# Shaping a minibinder for a DNA repair methyltransferase

The target is methylated-DNA--protein-cysteine methyltransferase from Alphaproteobacteria, an enzyme that repairs DNA by moving a methyl group onto one of its own cysteines. The site spans several strands, neighbouring loops and a helical region, and the binder is an 88-residue helical miniprotein. All structures and effects on binding described here are computed, not measured.

Target sequence: MIAAMPQLAFNSPIGPLALFEADGAIVAVDWGFLPENDETPLLLKARDQLEEYFDGKRTTFDLPLAPHGTAFQQKVWAALARIPFGQTKSYGELAEELGTAARALGGACGRNPIPVIIPCHRVLAANGAMGGYSGIDGIETKEFLLRHEGVPVK

Starting binder: SEAERIVEDFLANRGEYRALVERSDPDEEAYRRLERMIEERLGEVDYEDLARELLRAMAEAASRGESLDFQFLLLAYRIAKRAYERSQ

Structure prediction before any mutation:
Amino acid sequence: MIAAMPQLAFNSPIGPLALFEADGAIVAVDWGFLPENDETPLLLKARDQLEEYFDGKRTTFDLPLAPHGTAFQQKVWAALARIPFGQTKSYGELAEELGTAARALGGACGRNPIPVIIPCHRVLAANGAMGGYSGIDGIETKEFLLRHEGVPVK
Amino acid sequence: SEAERIVEDFLANRGEYRALVERSDPDEEAYRRLERMIEERLGEVDYEDLARELLRAMAEAASRGESLDFQFLLLAYRIAKRAYERSQ
């Protein structure tokens, strides 16, 4: 039996989202539909939680995540995960907390394999400016997510 | 399969694109070279076959804890998907 990566796509207010599972954890989120879809218990749970998030009924996720990356990248992603719904931090603030340069932090944010669930959209440039969103969906998606969470966007 | 061989070639050449997955500041020229290479391969095999093999290789990389390979394959998958969608 050839093992496939279990995967499930569904519609969302930011377009089709695709979830990917490996070894009992969510390992990636991407945009777009999939040629095949799998209804594993984890993928269904993740879809349900994301639907609840977009419906305004959920502000935190209770899912096993395994974001693959370097030790530095994982440190950054863990710090992102601690930013609460409806709150933001600047790239500079997070960089200072982690003892790194803001540019290095921004790069790690852009490499986030599990966007939305790991909330890279909650990081802003100085003075609350949007900055970048190097995910597949770009700045428009970041603005939507922030407005959805009640964060004023310029 | 042809898709398997293409993905093996991607992995054999991943060192050329190391900056795209390890560095904080992506090398835009390397990214565009990877895009062109993937677009060429999409002219040789069906997207669904290539996507399926990329995802299978990602699952293997995840199982082995090969985080850089996983990141590279995810990037290649995302590029292939966007290129395919533009061609619709």
């Amino acid at each position: 039996m050839i093992a496939a990566m279990p995967q499930l796509a569904f519609n969302s207010p930011i377009g089709p989202l695709a979830l990917f599972e490996a070894d009992g954890a969510i390992v990636a989120v991407d945009w777009g539909f999939l040629p095949e879809n799998d209804e594993t218990p984890l993928l269904l749970k993740a879809r349900d939680q994301l639907e609840e998030y977009f419906d305004g009924k959920r502000t935190t996720f209770d899912l096993p995540l395994a974001p693959h990356g370097t030790a530095f990248q994982q440190k950054v992603w863990a710090a992102l995960a601690r930013i609460p719904f409806g709150q933001t931090k600047s790239y500079g603030e997070l960089a200072e907390e982690l003892g790194t340069a803001a540019r290095a932090l921004g790069g790690a944010c852009g490499r986030n394999p599990i966007p939305v669930i790991i909330p890279c959209h909650r990081v802003l440039a100085a003075n609350g400016a949007m900055g970048g969103y190097s995910g597949i969906d770009g700045i428009e998606t970041k603005e939507f997510l922030l407005r959805h969470e009640g964060v004023p966007v310029k | 399969s042809e898709a398997e061989r293409i993905v093996e070639d991607f992995l054999a050449n991943r060192g050329e694109y190391r900056a795209l997955v390890e560095r904080s500041d992506p090398d835009e020229e390397a990214y565009r070279r990877l895009e062109r290479m993937i677009e060429e391969r999409l002219g040789e095999v069906d997207y669904e076959d290539l996507a399926r093999e990329l995802l299978r290789a990602m699952a293997e990389a995840a199982s082995r804890g090969e985080s850089l390979d996983f990141q590279f394959l995810l990037l290649a998958y995302r590029i292939a998907k966007r290129a395919y969608e533009r061609s619709q």

Each mutant is made from the reference, the best design so far, and compared with it. Swaps always refer to binder residues.

## The edge of helix 4 and the length of helix 1

What does Ser67Tyr do in helix 4, where the serine rests against the target's loop residues His68 and Gly69? The mutant is a poorer predicted binder and is set aside. Tyrosine keeps those neighbours and reaches the target's Thr70, but binder Glu48 loses contact with target Pro35. The bulky ring may disturb how the binder sits.

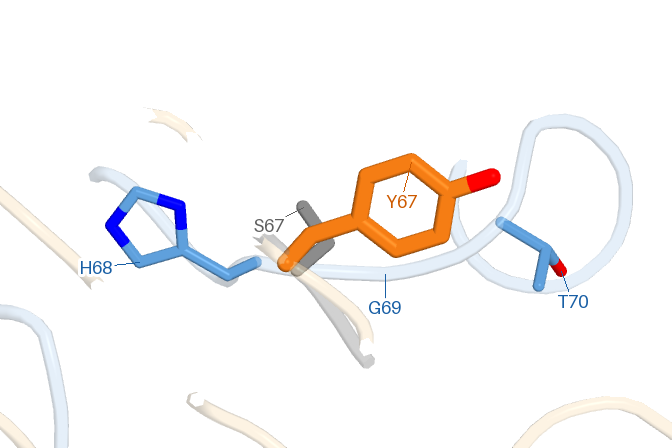
Ser67Tyr beside target His68, Gly69 and Thr70, with the old side chain in gray, the new one in orange and target residues in blue. The close-ups each come from a single predicted structure, whose polar contacts are dashed; the discussion ignores those that don't recur across predictions.

How does Asn13Arg fare, given that this helix 1 asparagine has no steady partner on the target? It outperforms the start in silico and becomes the reference. Arginine has no steady partner either, although binder Glu22 now lies against target Thr70. Any benefit is probably indirect.

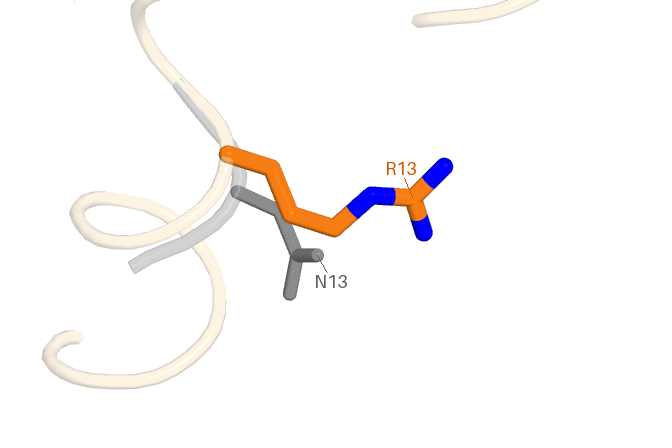
Asn13Arg, with no target residue close enough to be drawn.

## Helices 3 and 4 against the strands

Val21 in helix 1 makes a backbone hydrogen bond to the target's Gln73, while Leu55 and Ala59 in helix 3 touch its Phe20 and Met5, respectively. What follows from Val21Ile/Leu55Phe/Ala59Leu? The mutant is a far poorer predicted binder and is dropped. Phe55 meets target Gln7, Phe20 and Leu34, and Leu59 meets Ala3, Met5 and Ala22, but Ile21 only grazes Gln73 and binder Glu22 leaves Thr70. Enlarging both helix 3 residues may crowd the surface, though this mutant cannot single out a cause.

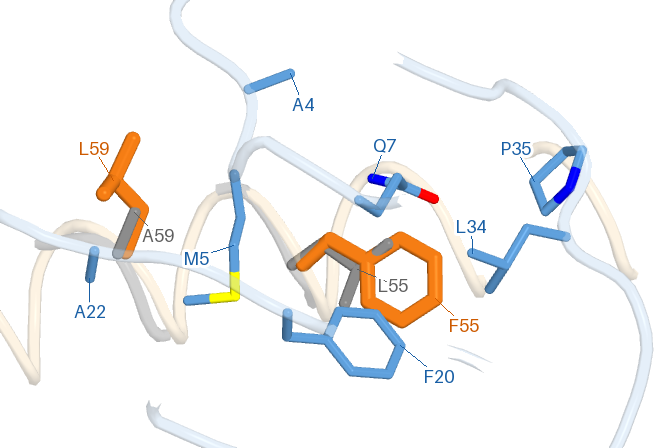
Leu55Phe and Ala59Leu near target Met5, Gln7, Phe20, Ala22 and Leu34.

In helix 4, Leu74 lies against the target's Ala28 and Pro113, Arg78 bonds to its Val29 backbone and forms a salt bridge with Asp30, and Arg82 has no steady contact. What happens with Leu74Asn/Arg78Met/Arg82Ile? It underperforms badly in silico, and the reference stands. No reliable bound arrangement emerges, so new contacts cannot be read. Losing a nonpolar contact and a charged partner for Asp30 together is a plausible cause.

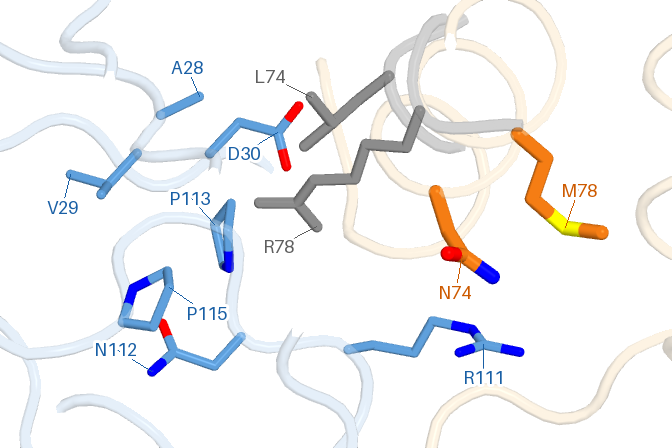
Leu74Asn and Arg78Met overlaid on the reference pose, near target Ala28, Val29, Asp30 and Pro113.

What about Leu55Phe alone, replacing the leucine that touches the target's Phe20? Predicted binding is about the same, so the reference keeps leucine. The ring retains Phe20 and extends to target Gln7, Leu34 and Pro35. There appears to be room for an aromatic residue, but the wider contact brings no clear gain.

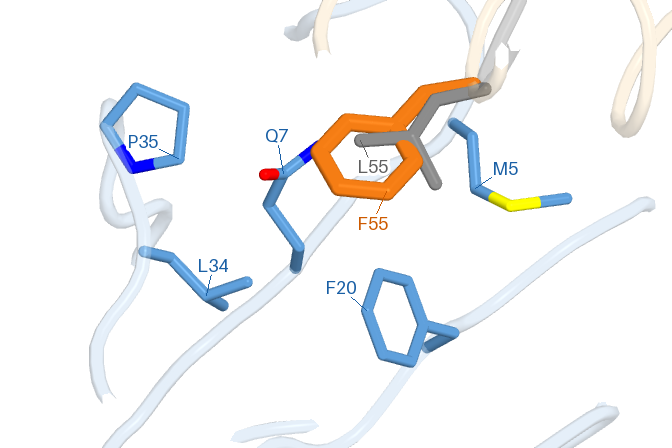
Leu55Phe among target Met5, Gln7, Phe20, Leu34 and Pro35.

Consider Val21Ile/Gln71Lys/Lys81Val. Val21 bonds to the target's Gln73, Gln71 brushes the region around its His68 and Gln73, and Lys81 pairs with its Asp30 and bonds to the Trp31 backbone. How does the combination compare? It is expected to hurt greatly and is not kept. The binder shifts, leaving Ile21 without a steady partner, Lys71 only skimming the target and Val81 grazing target Phe33. Binder Arg56 gains target Ala4, but Glu22, Ser67 and Leu74 all lose contacts. Valine cannot replace lysine's polar bonds, which may explain part of the loss.

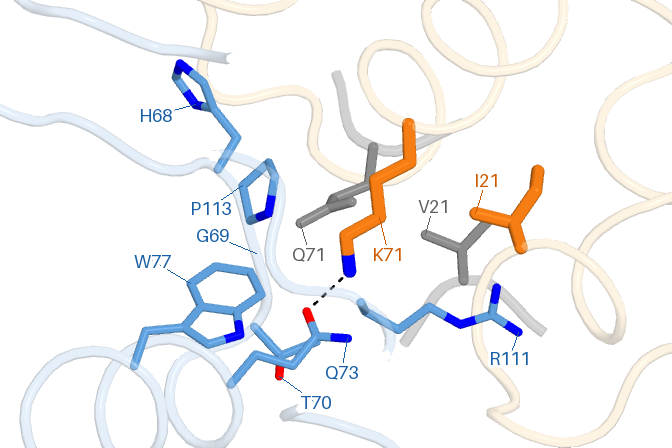
Val21Ile and Gln71Lys near target His68, Thr70, Gln73 and Arg111.

What comes of Glu22Met/Arg78Met/Lys81Glu, where Glu22 touches the target's Thr70 and both basic residues pair with its Asp30? This is a much poorer predicted binder, and it is discarded. Its placement on the target is too uncertain to interpret. Removing both positive charges and putting a negative one near Asp30 could turn attraction into repulsion, although the swaps are not tested separately.

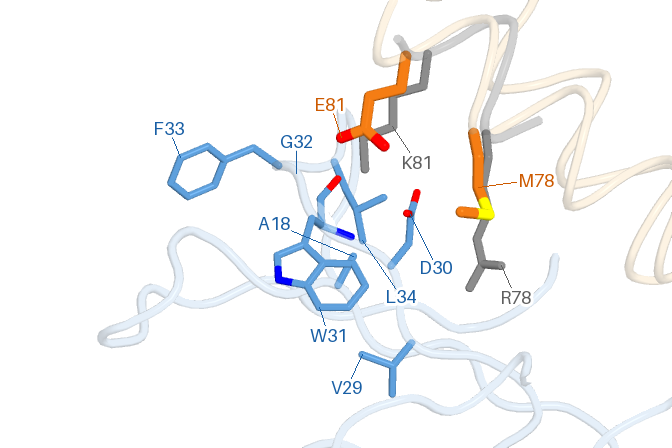
Arg78Met and Lys81Glu near target Val29, Asp30, Trp31 and Phe33.

How does Ala59Leu behave by itself, at the alanine that touches the target's Met5? It underperforms the reference in silico, and alanine stays. Leucine adds target Ala22, and binder Gln71 gains a bond to the target's Arg111 backbone, while binder Glu22 loses Thr70. The larger side chain may wedge helix 3 out of its preferred position.

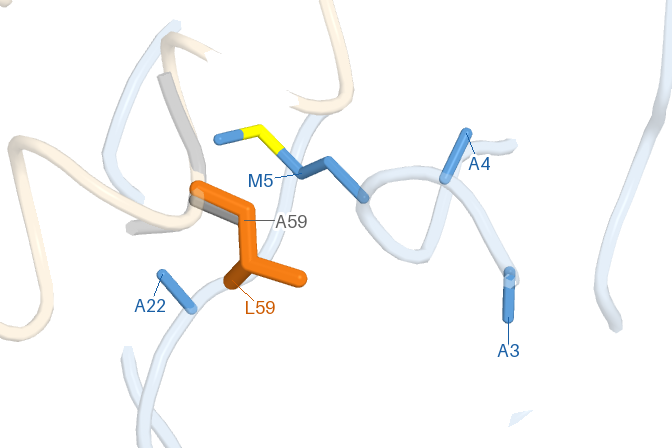
Ala59Leu beside target Ala3, Ala4, Met5 and Ala22.

Val21 bonds to the target's Gln73, Val45 sits in a binder loop without a steady target contact, and Leu55 touches target Phe20. What does Val21Ile/Val45Pro/Leu55Phe do? The mutant is a better predicted binder, and all three swaps enter the reference. The pose shifts, placing Ile21 on target Thr70 and Phe55 on Met5, Gln7 and Phe20, while Pro45 still has no steady partner.

Binder Asp27 now touches target Arg103, Glu28 forms a salt bridge with Arg111, and Tyr31 bonds to Gln73. In exchange, binder Leu20, Glu22 and Arg52 lose their links to target Arg111, Thr70 and Glu36. Proline may stiffen the loop and favor this arrangement, but the credit belongs to the combination.

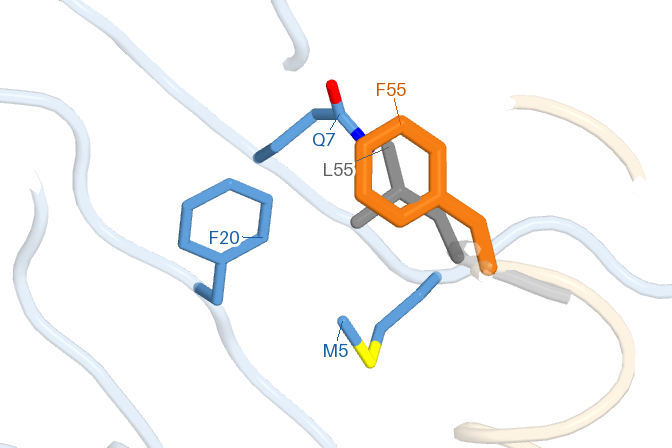
Leu55Phe against target Met5, Gln7 and Phe20.

In this pose, Ala59 only brushes the target's Ala3 and Met5. What does Ala59Leu do here? It is expected to hurt severely, so alanine remains. Leucine presses on target Met5 and Ala22. Binder Ser67 and Leu74 gain contacts with target Gly69 and Pro113, while binder Tyr31 and Leu68 lose Ala108 and Gly69. Since leucine fares poorly in both settings, light contact here probably does not mean spare room.

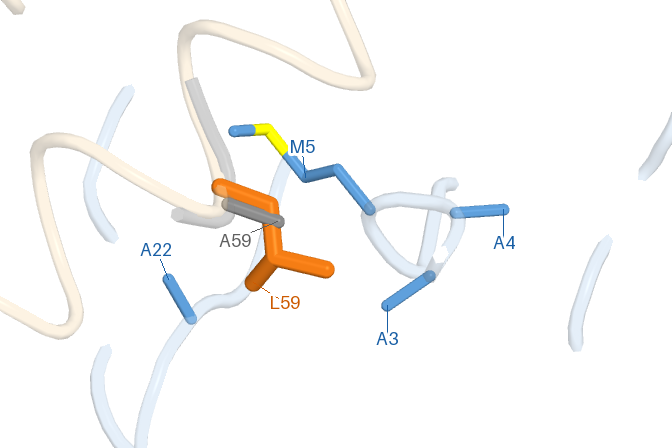
Ala59Leu near target Ala3, Ala4, Met5 and Ala22.

Arg78 now bonds to the backbones of the target's Val29 and Pro113 and pairs with its Asp30. What is the effect of Arg78Lys? The mutant performs about equally in silico, and arginine is retained. Lysine still lies against Asp30, but the hydrogen bonds and salt bridge disappear, as does binder Tyr31's contact with target Ala108. Those particular bonds seem dispensable, perhaps because a long, positive side chain remains near the aspartate.

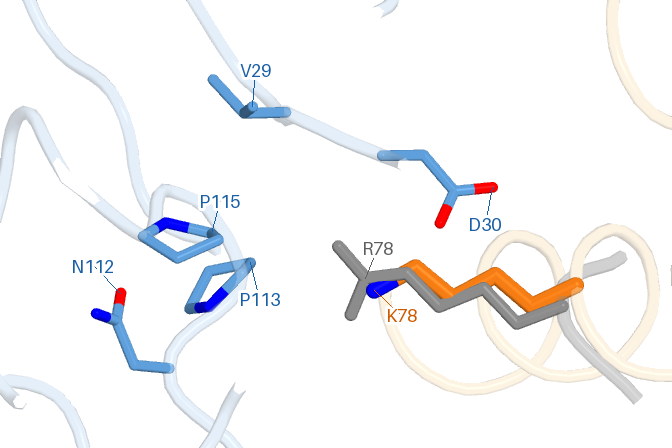
Arg78Lys near target Val29, Asp30 and Pro113.

## Where helices 1 and 2 meet

Pro26 grazes the target's Phe72 and Ala104, Glu28 pairs with its Arg111, and Phe70 in helix 4 lies against its Met5, Val27 and His68. How does Pro26Ala/Glu28Arg/Phe70Glu fare? Predicted binding is far poorer, and the reference is unchanged. The mutant finds no dependable pose. Arg28 could repel target Arg111, and Glu70 would bring charge to a largely nonpolar patch; either or both may contribute.

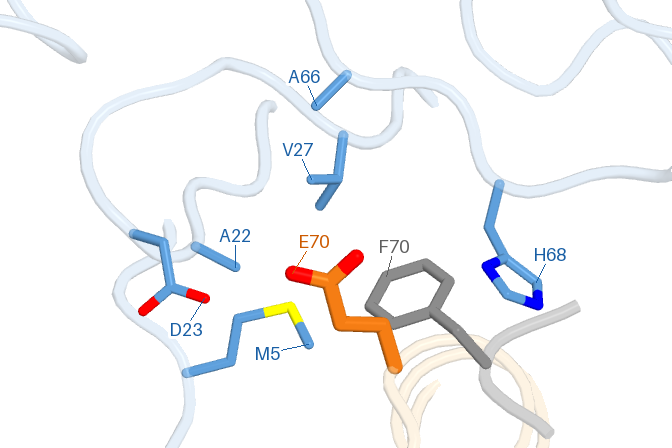
Phe70Glu near target Met5, Ala22, Val27 and His68.

What does Pro26Asp do at the end of helix 1, where proline lightly touches the target's Phe72 and Ala104? It is expected to help and is carried forward. Aspartate has no steady target contact, but binder Ser24 gains hydrogen bonds to target Arg111, and Asp25 bonds to Thr70. Binder Ile21, Asp27 and Tyr31 give up their links to target Thr70, Arg103 and Gln73. Replacing proline may free the backbone to position its neighbours better.

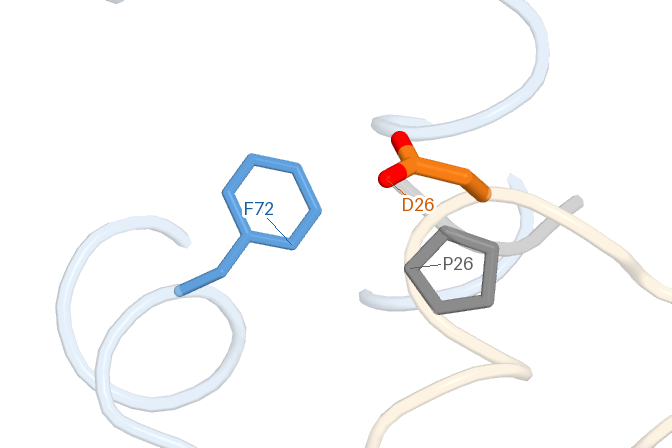
Pro26Asp near target Phe72.

And Asp25Thr, where aspartate bonds to the target's Thr70 and lies against Thr70 and Phe72? It is expected neither to help nor to hurt, so Asp25 stays. Threonine keeps only Phe72, and binder Ser24 loses its side-chain bond to target Arg111. Neither lost hydrogen bond appears essential.

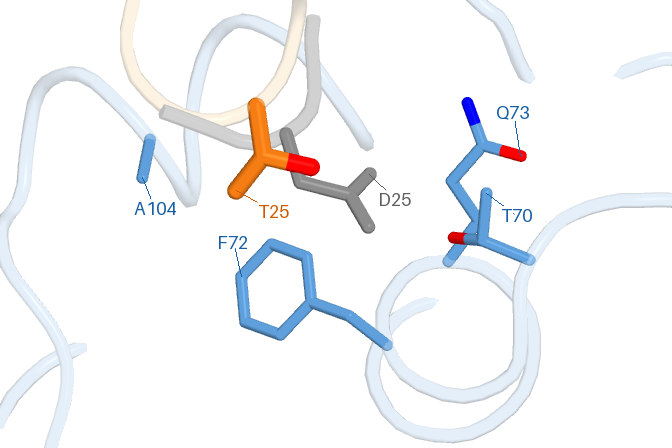
Asp25Thr beside target Thr70, Phe72, Gln73 and Ala104.

What happens with Glu28Ile, at the helix 2 residue that forms a salt bridge with the target's Arg111? The mutant underperforms in silico, and glutamate is kept. Isoleucine settles against target Gly107, and binder Tyr31 regains its bond to Gln73, but binder Ser24 and Asp25 lose their bonds to Arg111 and Thr70. The salt bridge may help hold this whole segment in place.

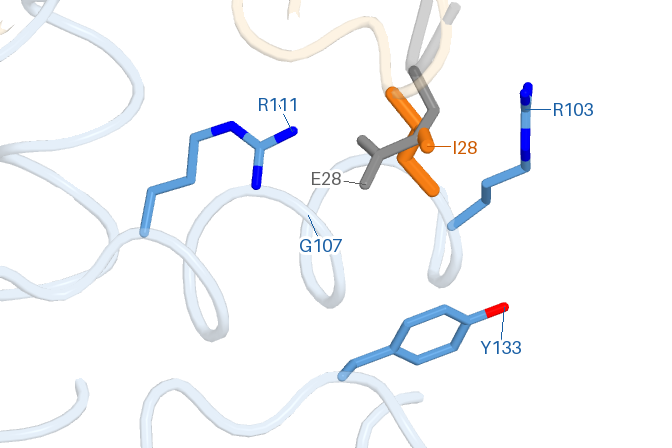
Glu28Ile near target Arg103, Gly107 and Arg111.

## The interface as a whole

The best design carries Asn13Arg/Val21Ile/Pro26Asp/Val45Pro/Leu55Phe. It is a far better predicted binder than the start, and its interface is modelled with confidence.

Final binder: SEAERIVEDFLARRGEYRALIERSDDDEEAYRRLERMIEERLGEPDYEDLARELFRAMAEAASRGESLDFQFLLLAYRIAKRAYERSQ

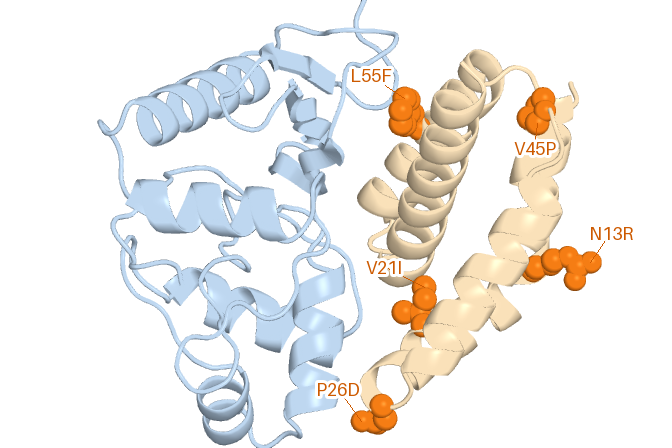
The final complex, with the target in pale blue, the binder in pale orange and side chains that differ from the start as orange spheres.

The predictions favor a nonpolar centre with matched charges on either side. Binder Phe55, Met58, Phe70, Leu74 and Tyr77 cover the target's Met5, Phe20, Val27 and Ala28, with little to choose between leucine and phenylalanine at 55 when tested alone. Binder Ser67, Leu68 and Gln71 line the target's loop from His68 to Thr70.

Near the target's Asp30, the predictions favor positive side chains at binder positions 78 and 81, with arginine or lysine serving at 78, though removal of these charges is tested only alongside other swaps. Near the target's Arg111, they favor glutamate at binder position 28, supported by Ser24 and Tyr31. Aspartate is preferred to proline at 26, and either aspartate or threonine suits 25.

They disfavor bulk at binder positions 59 and 67, loss of the acid at 28, and combinations that put polar residues at 70 or 74. Touching more of the target is no guarantee of better predicted binding, and positions without a steady contact, such as 13 and 26, can still improve it.